The starting design is a nanobody directed at late endosomal/lysosomal adaptor and MAPK and MTOR activator 4 (LAMTOR4) from Echinozoa. Every structure and binding effect described here is predicted by computation, and none is measured.

Target sequence: MSVPPHNLENVPDQLGYLVLNQEGAVLSSAGDLENDERTARILLNMVRLACKVRISEDKLDFFKRLSVIFDSFLYVATISNHRIYISKRKLMPKDPVQA

Starting nanobody: QVQLQESGGGLVQPGGSLRLSCAASGSILDILNSGWYRQTPGNQRELVATITFVPDADYADSLKGRFTISRENAENTVYLQMNSLKPEDTAIYYCKYIISFYDDPPEEYWGQGTQVTVSS

Predicted starting complex, target first:
């Protein structure tokens, strides 16, 4: 599998990105996240926890997009094609609650 | 058109072992979360084990230590290894997948079930 199967460089206001394999190894990194193994482990653990979320004991739910929002930036994580994609994006200062 | 094919069930003596397989066929992007469930006549289907995308396994408390769930991503297959089987493990076992596709949101799929019988 090629490392960038996803067009991360065309994401608007992107400060950095990570591509992880399904076992959590870093395949590619750029920008603010380039070669930052500590942050990659933290973000992986966040994704691992989100994968375990179940509303009902008998229902297997799964997120479409995971967003963690800070004052001036956010992380967005998605899963596609056996990979975990994490983008760090600049957050425009507007309303306090934005989906 | 996604179909789940369960296999590996059958008749086994108490204390024996079986390995169930659940393979997904069709045009899919990823198997996200998966699980095994079992059901006896007259009872509700109960959770046996789950495994997530970044694979973390979890088990029903009463089955911990005897059953192991695993996944083989290259083959779109999830396994349930069942050891030290007891007559009370007799049930129809179903696999369940959450599957993603390129153009559609993830969907839930169930297998048809495979019978496990632990004879006395």

Numbering runs sequentially along each chain, without an antibody numbering scheme. In CDR1, L29 and D30 lie against the target's N81, and D30 hydrogen-bonds to the backbone of target N81 and H82. Binder L32 and N33 meet the target's F62, with N33 also bonding to the backbone of target C51.

In CDR2, T52, V54 and D56 follow the target helix bearing R48, C51 and K52, where D56 forms a salt bridge with R48. Binder F53 nestles among the target's Q22, I79, H82 and I84. Framework N73 hydrogen-bonds to target Q22, and CDR3 residues K96 and I98 rest on target L60.

The first candidate, L32Y/T52D, ranks far worse than the start. No reliable pose emerges, so the new contacts are unknown. Binder L32 originally leans on target F62, and T52 on target C51 and K52. A bulkier ring may crowd the first site, or a carboxylate may be costly to bury at the second.

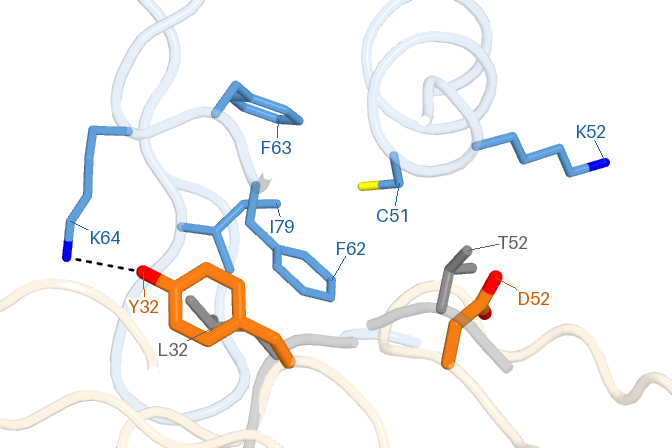
Close-up of L32Y/T52D near target C51, K52 and F62, with old side chains in gray, new ones in orange and target residues in blue. Each close-up shows one of several predicted models, with close polar atoms joined by dashes; a bond that most other predictions lack is treated as absent in the text.

D30E/N33G also ranks far worse than the start, and its placement on the target is uncertain. Both original CDR1 residues hydrogen-bond to target backbone, D30 at N81 and H82, and N33 at C51. Glutamate may be too long for the aspartate's geometry, while glycine removes a side chain and could loosen the loop.

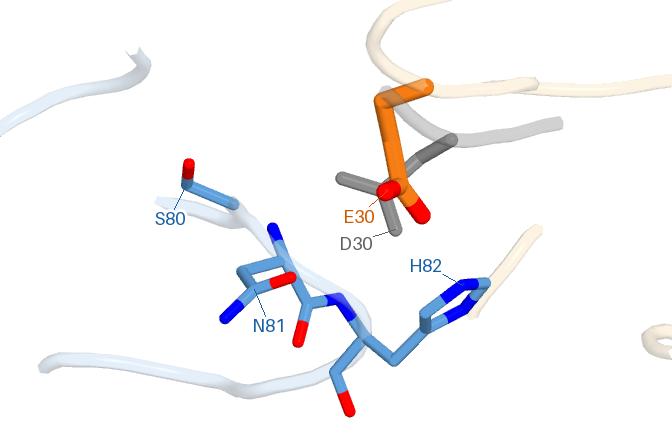
D30E beside target S80, N81 and H82.

With L29R/E108L, the design ranks better and becomes the running best. In CDR1, R29 extends leucine's contact with target N81 to S80, a polar stretch that plausibly suits arginine. In CDR3, L108 lies against target K59, whereas glutamate had no lasting partner. Binder Y37 and K96 also gain hydrogen bonds to target E57. Either mutation could be responsible for the improvement.

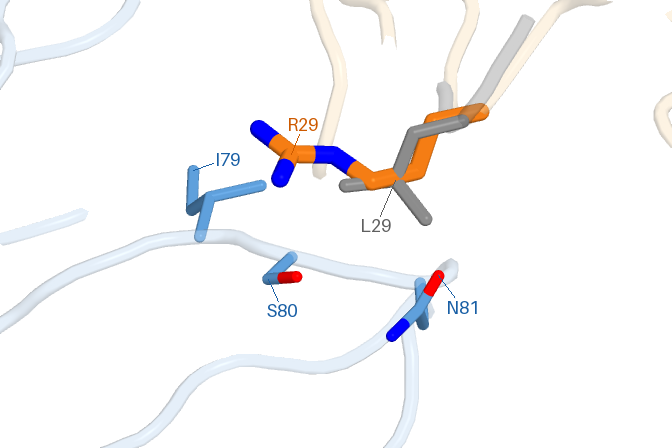
L29R with target I79, S80 and N81.

Adding N33F/E107K gives a candidate that ranks better again, and both mutations carry forward. Binder F33 gives up asparagine's contacts with target C51 and F62 to settle against target R54, and aromatic rings often pair well with arginine. CDR3 position 107 only grazes target L60, before and after. Elsewhere, binder D58 gains a salt bridge with target K52, and binder W110 a hydrogen bond to the target's own D58.

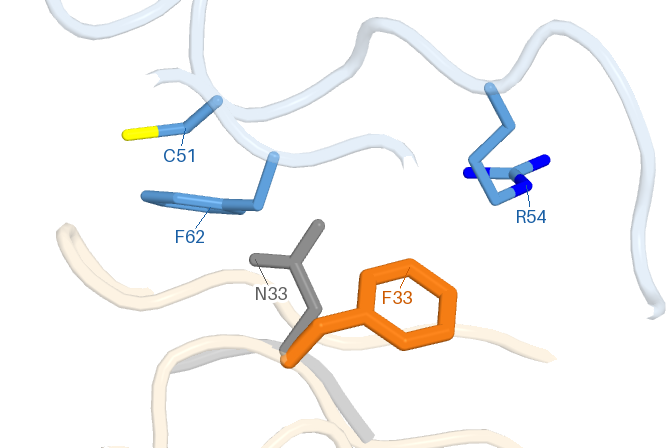
N33F among target C51, R54 and F62.

T50W/Y102T ranks worse than the running best. Despite its size, tryptophan at CDR2 position 50 only brushes target R54, as threonine did. Shortening Y102 in CDR3 removes a hydrogen bond to target N81, and binder W110 loses its bond to target D58. The added bulk seems to buy little, though the cost cannot be assigned to one mutation.

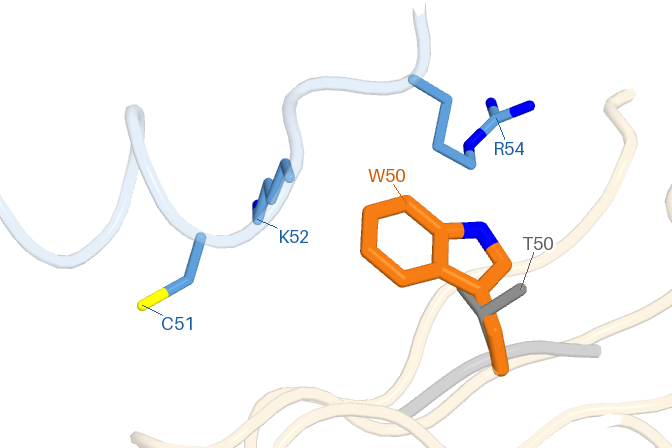
T50W near target C51, K52 and R54.

The CDR2 pair V54D/D58A ranks far worse, leaving no dependable model of the complex. In the running best, V54 sits against L44 and R48 of the target helix, and binder D58 pairs with target K52. Alanine cannot make that salt bridge, and aspartate is probably a poor neighbor for leucine, even with an arginine nearby.

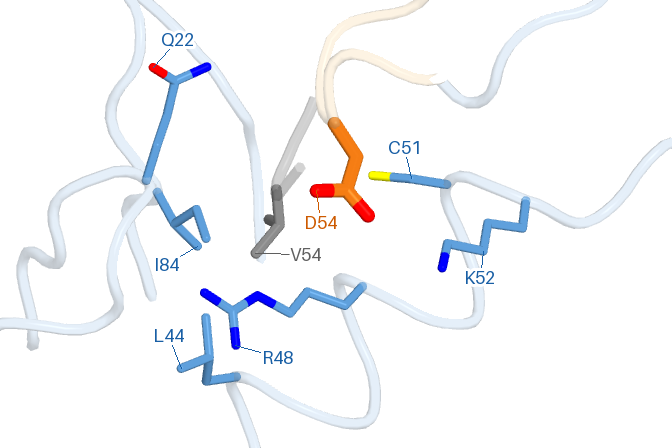
V54D with target L44, R48 and their neighbors.

Next comes L32F/L108Y, which ranks far worse than the running best. Binder F32 adds target I79 to its contact with F62, and Y108 spreads from target K59 to D58 and L60. However, binder I98 and P106 both lose target L60, and binder W110 loses its hydrogen bond. The larger rings may win their contacts by displacing neighbors.

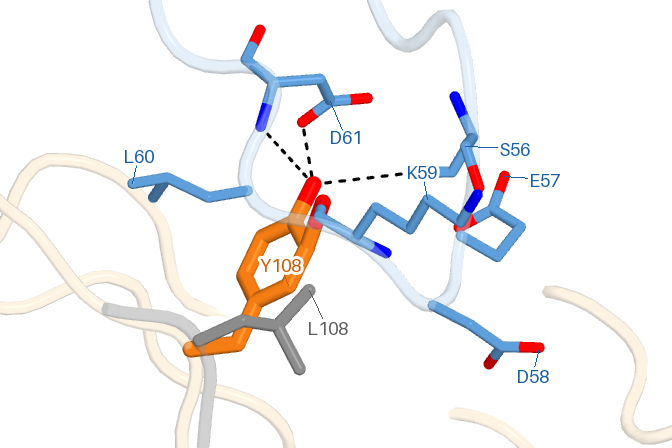
L108Y along the target loop from S56 to D61.

For D30Y/D56P the ranking is far worse, and the nanobody finds no convincing position. Both mutations remove an engaged carboxylate: D30 bonds to the backbone of target N81 and H82, and D56 pairs with target R48. Neither replacement is charged, and proline may also distort CDR2.

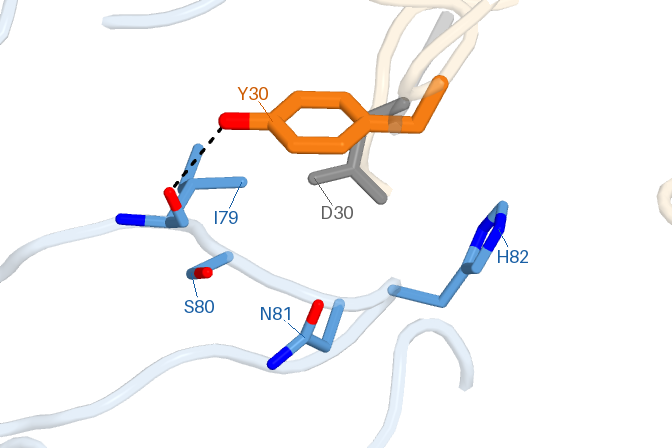
D30Y beside target I79, S80, N81 and H82.

F53L/Y102L likewise ranks far worse, with no trustworthy pose to inspect. Binder F53 normally occupies a site formed by target Q22, I79, H82, R83 and I84, which leucine may fill less well than a broad, flat ring. Leucine at 102 also lacks the hydroxyl needed to bond to target N81.

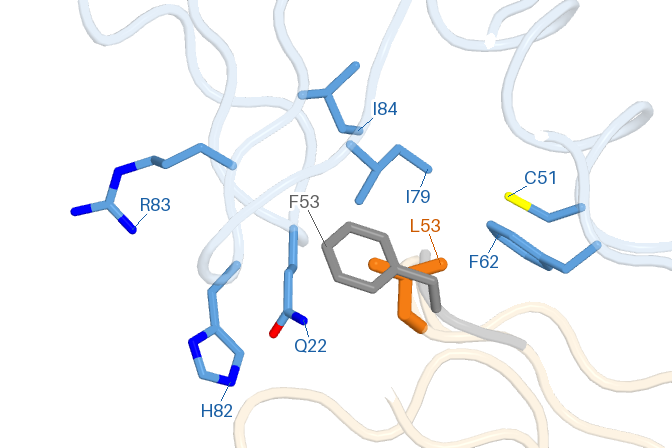
F53L among target Q22, I79, H82, I84 and nearby residues.

The CDR3 candidate P105S/P106Y ranks better and takes over as the running best. Where P106 met only target L60, tyrosine lies across L60, F62 and K64 and hydrogen-bonds to the backbone of target F63. Binder S105 just reaches target K64, while L32 gains target I79 and I98 gains target F62. Tyrosine's greasy ring and polar tip seem well matched to this loop, although removing the prolines could also help CDR3 settle.

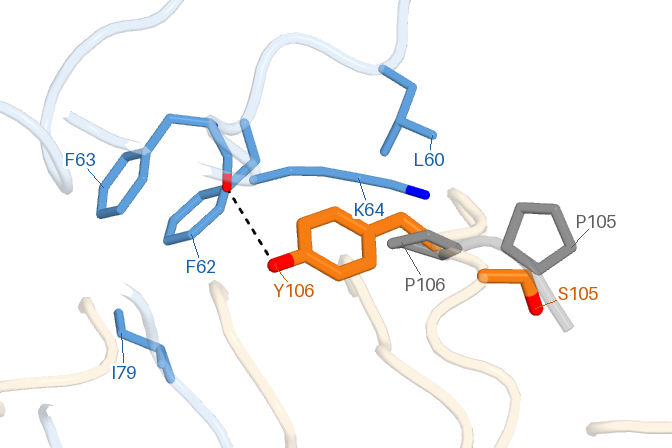
P106Y and P105S near target L60, F62, F63 and K64.

P55N/D58F ranks about the same, so the running best stays. At the edge of the interface in CDR2, N55 skims target Q22 and E23, where proline skimmed Q22. Binder F58 loses the salt bridge with target K52 and finds no replacement, and binder V54 and W110 also shed contacts. That bridge therefore looks dispensable, which points toward V54D as the likelier problem in V54D/D58A.

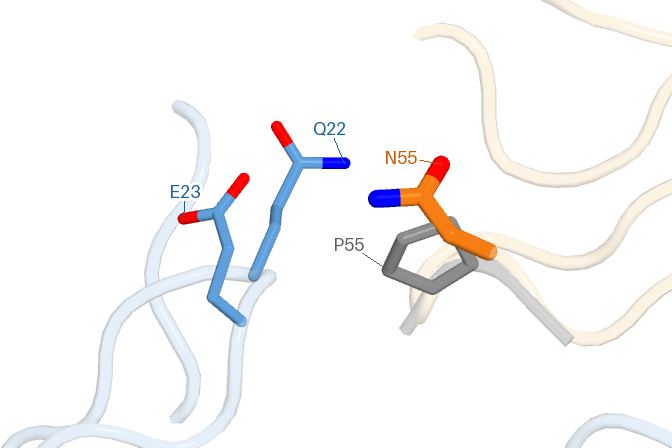
P55N beside target Q22 and E23.

Changing CDR1 with R29S/F33L makes the design rank worse. Serine has only glancing contact with target N81 and H82, where arginine lay along S80 and N81, and leucine scarcely reaches target R54. Binder T50 picks up a hydrogen bond to that arginine, but this apparently does not make up for the smaller side chains.

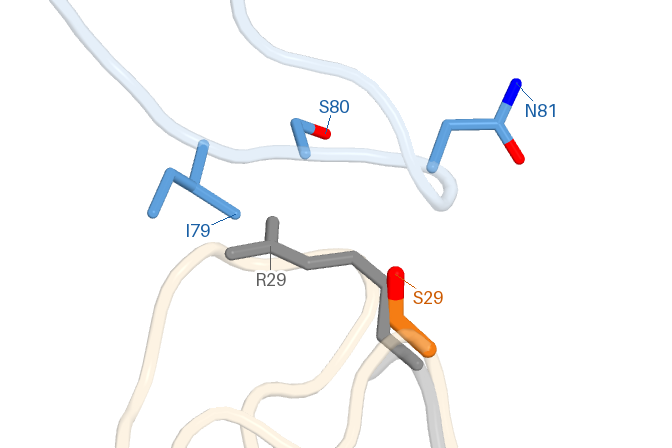
R29S with target I79, S80 and N81.

L32Y/T50D ranks worse than the running best. Binder Y32 keeps leucine's contacts with target F62 and I79, and D50 turns a faint contact with target R54 into a salt bridge. Meanwhile binder N73 loses its bond to target Q22, and binder Y106 shifts its hydrogen bond from the backbone of target F63 to that of F62. A new salt bridge does not guarantee a better design, perhaps because its surroundings must move.

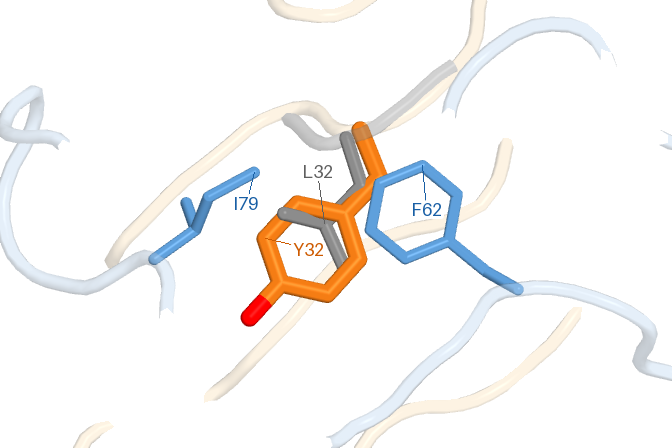
L32Y against target F62 and I79.

With F33H/F53S, the ranking is far worse. Binder H33 still meets target R54 and adds F62. Binder S53 keeps its main-chain hydrogen bond to target Q22 but loses all the packing that the phenylalanine ring supplied, and R29 comes away from target S80 and N81. The vacated site at 53 is the likeliest cause, consistent with the candidate carrying F53L.

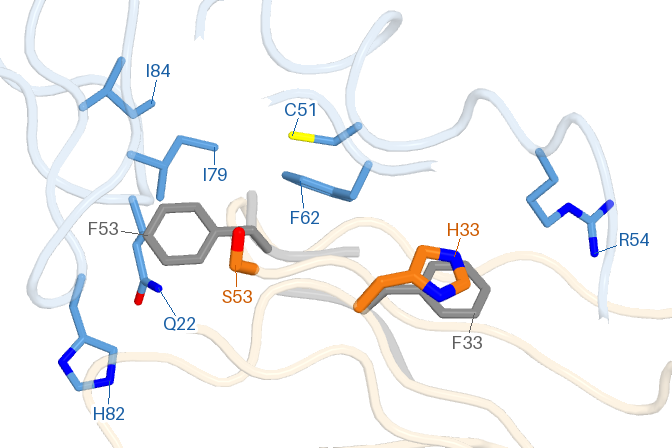
F53S and F33H with target Q22, R54, F62, I79, H82 and I84.

L32I/F33Y ranks far worse too. Binder I32 holds target F62 but loses I79, while Y33 stays on target R54. CDR3 is also affected: I98 leaves target F62, L108 leaves target L60, and Y106 loses its bond to target F63. Such modest changes in shape may matter because CDR1 and CDR3 fit closely around the same target loop.

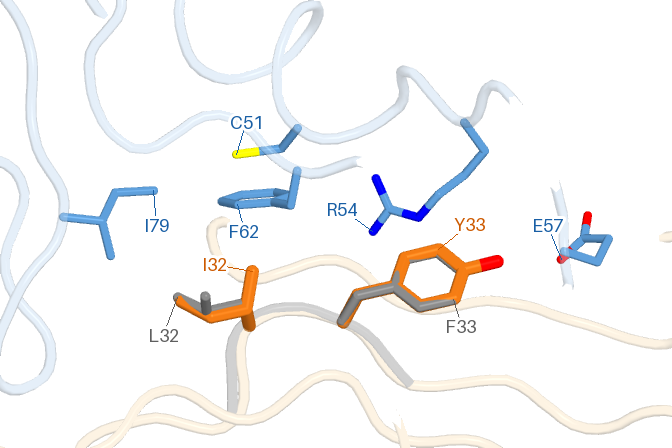
L32I and F33Y near target R54, F62 and I79.

In CDR3, Y106V/L108E ranks worse than the running best. Valine retains only target L60, giving up tyrosine's contacts with F62 and K64 and its backbone bond to F63. Glutamate hardly meets target K59 despite their opposite charges, whereas leucine covered both K59 and L60. Binder Y37 also loses target E57. This loop appears to favor nonpolar coverage over a simple charge match.

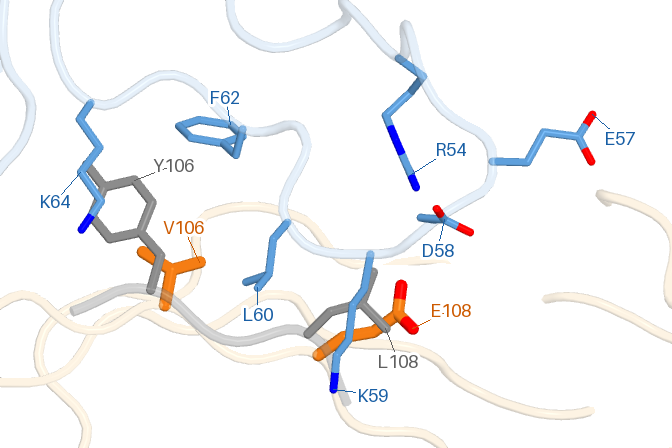
Y106V and L108E with target K59, L60, F62 and K64.

The candidate D30S/F33W ranks far worse. Binder S30 touches target H82 but lacks aspartate's hydrogen bonds to the backbone of N81 and H82, though R29 forms new bonds nearby. Binder W33 adds target F62 to R54, while L32, V54 and L108 each lose a target contact. The missing carboxylate, the larger ring or both could be responsible.

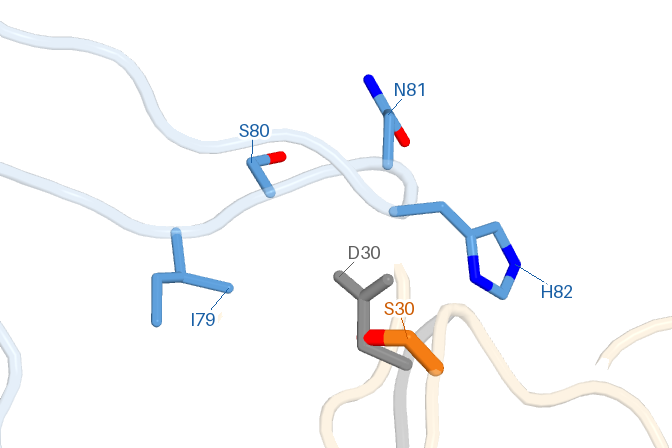
D30S beside target I79, S80, N81 and H82.

P55S/Y102G ranks level with the running best and is not kept. By now, binder P55 and Y102 make only fleeting contact with target Q22 and N81, respectively, and their replacements make no lasting contact. Binder V54 slips off target L44 at no apparent cost. Both mutated positions seem peripheral here, which suggests that the partner mutations mattered more in the earlier candidates that changed Y102.

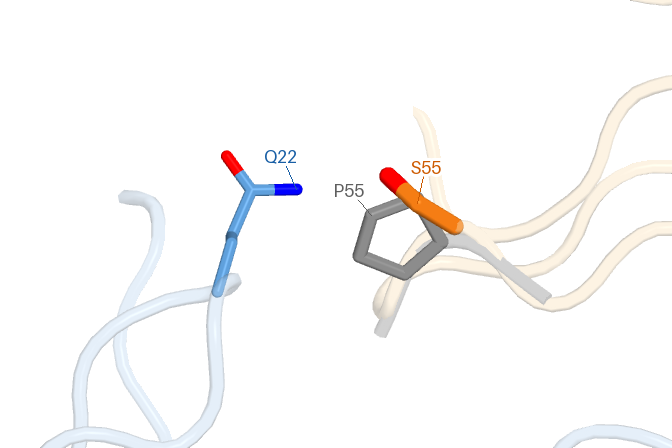
P55S near target Q22.

The overall best design carries L29R/N33F/P105S/P106Y/E107K/E108L. It ranks far better than the start, and its interface is predicted with confidence.

Final nanobody: QVQLQESGGGLVQPGGSLRLSCAASGSIRDILFSGWYRQTPGNQRELVATITFVPDADYADSLKGRFTISRENAENTVYLQMNSLKPEDTAIYYCKYIISFYDDSYKLYWGQGTQVTVSS

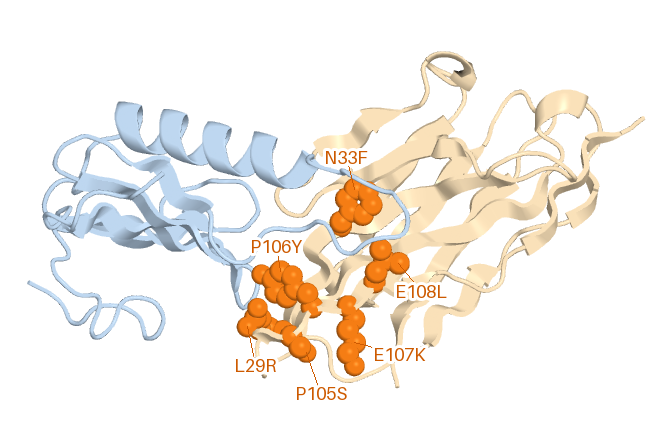
The whole final complex, with the target in pale blue, the binder in pale orange and side chains that differ from the start as orange spheres.

The predictions favor a binder that fills the site among target Q22, I79, H82 and I84 with phenylalanine at 53, and offers aspartate at 30 to the backbone of target N81 and H82. In the rest of CDR1, they favor arginine at 29 along target S80 and N81, leucine at 32 against F62 and I79, and phenylalanine at 33 against R54. Facing the target helix, they favor small, uncharged side chains at 52 and 54, with aspartate at 56 for target R48. The target loop from K59 to K64 is best covered by binder I98, Y106 and L108, with binder Y37 and K96 holding target E57.

Binder positions 55, 58 and 102 look more tolerant. The changes to avoid are shrinking 53 or 106, replacing the aspartate at 30 or 56, reshaping the favored residues at 32 and 33, and putting acids at 52, 54 or 108. Because every candidate changes a pair of residues, each of these single-position preferences remains an inference from the predictions.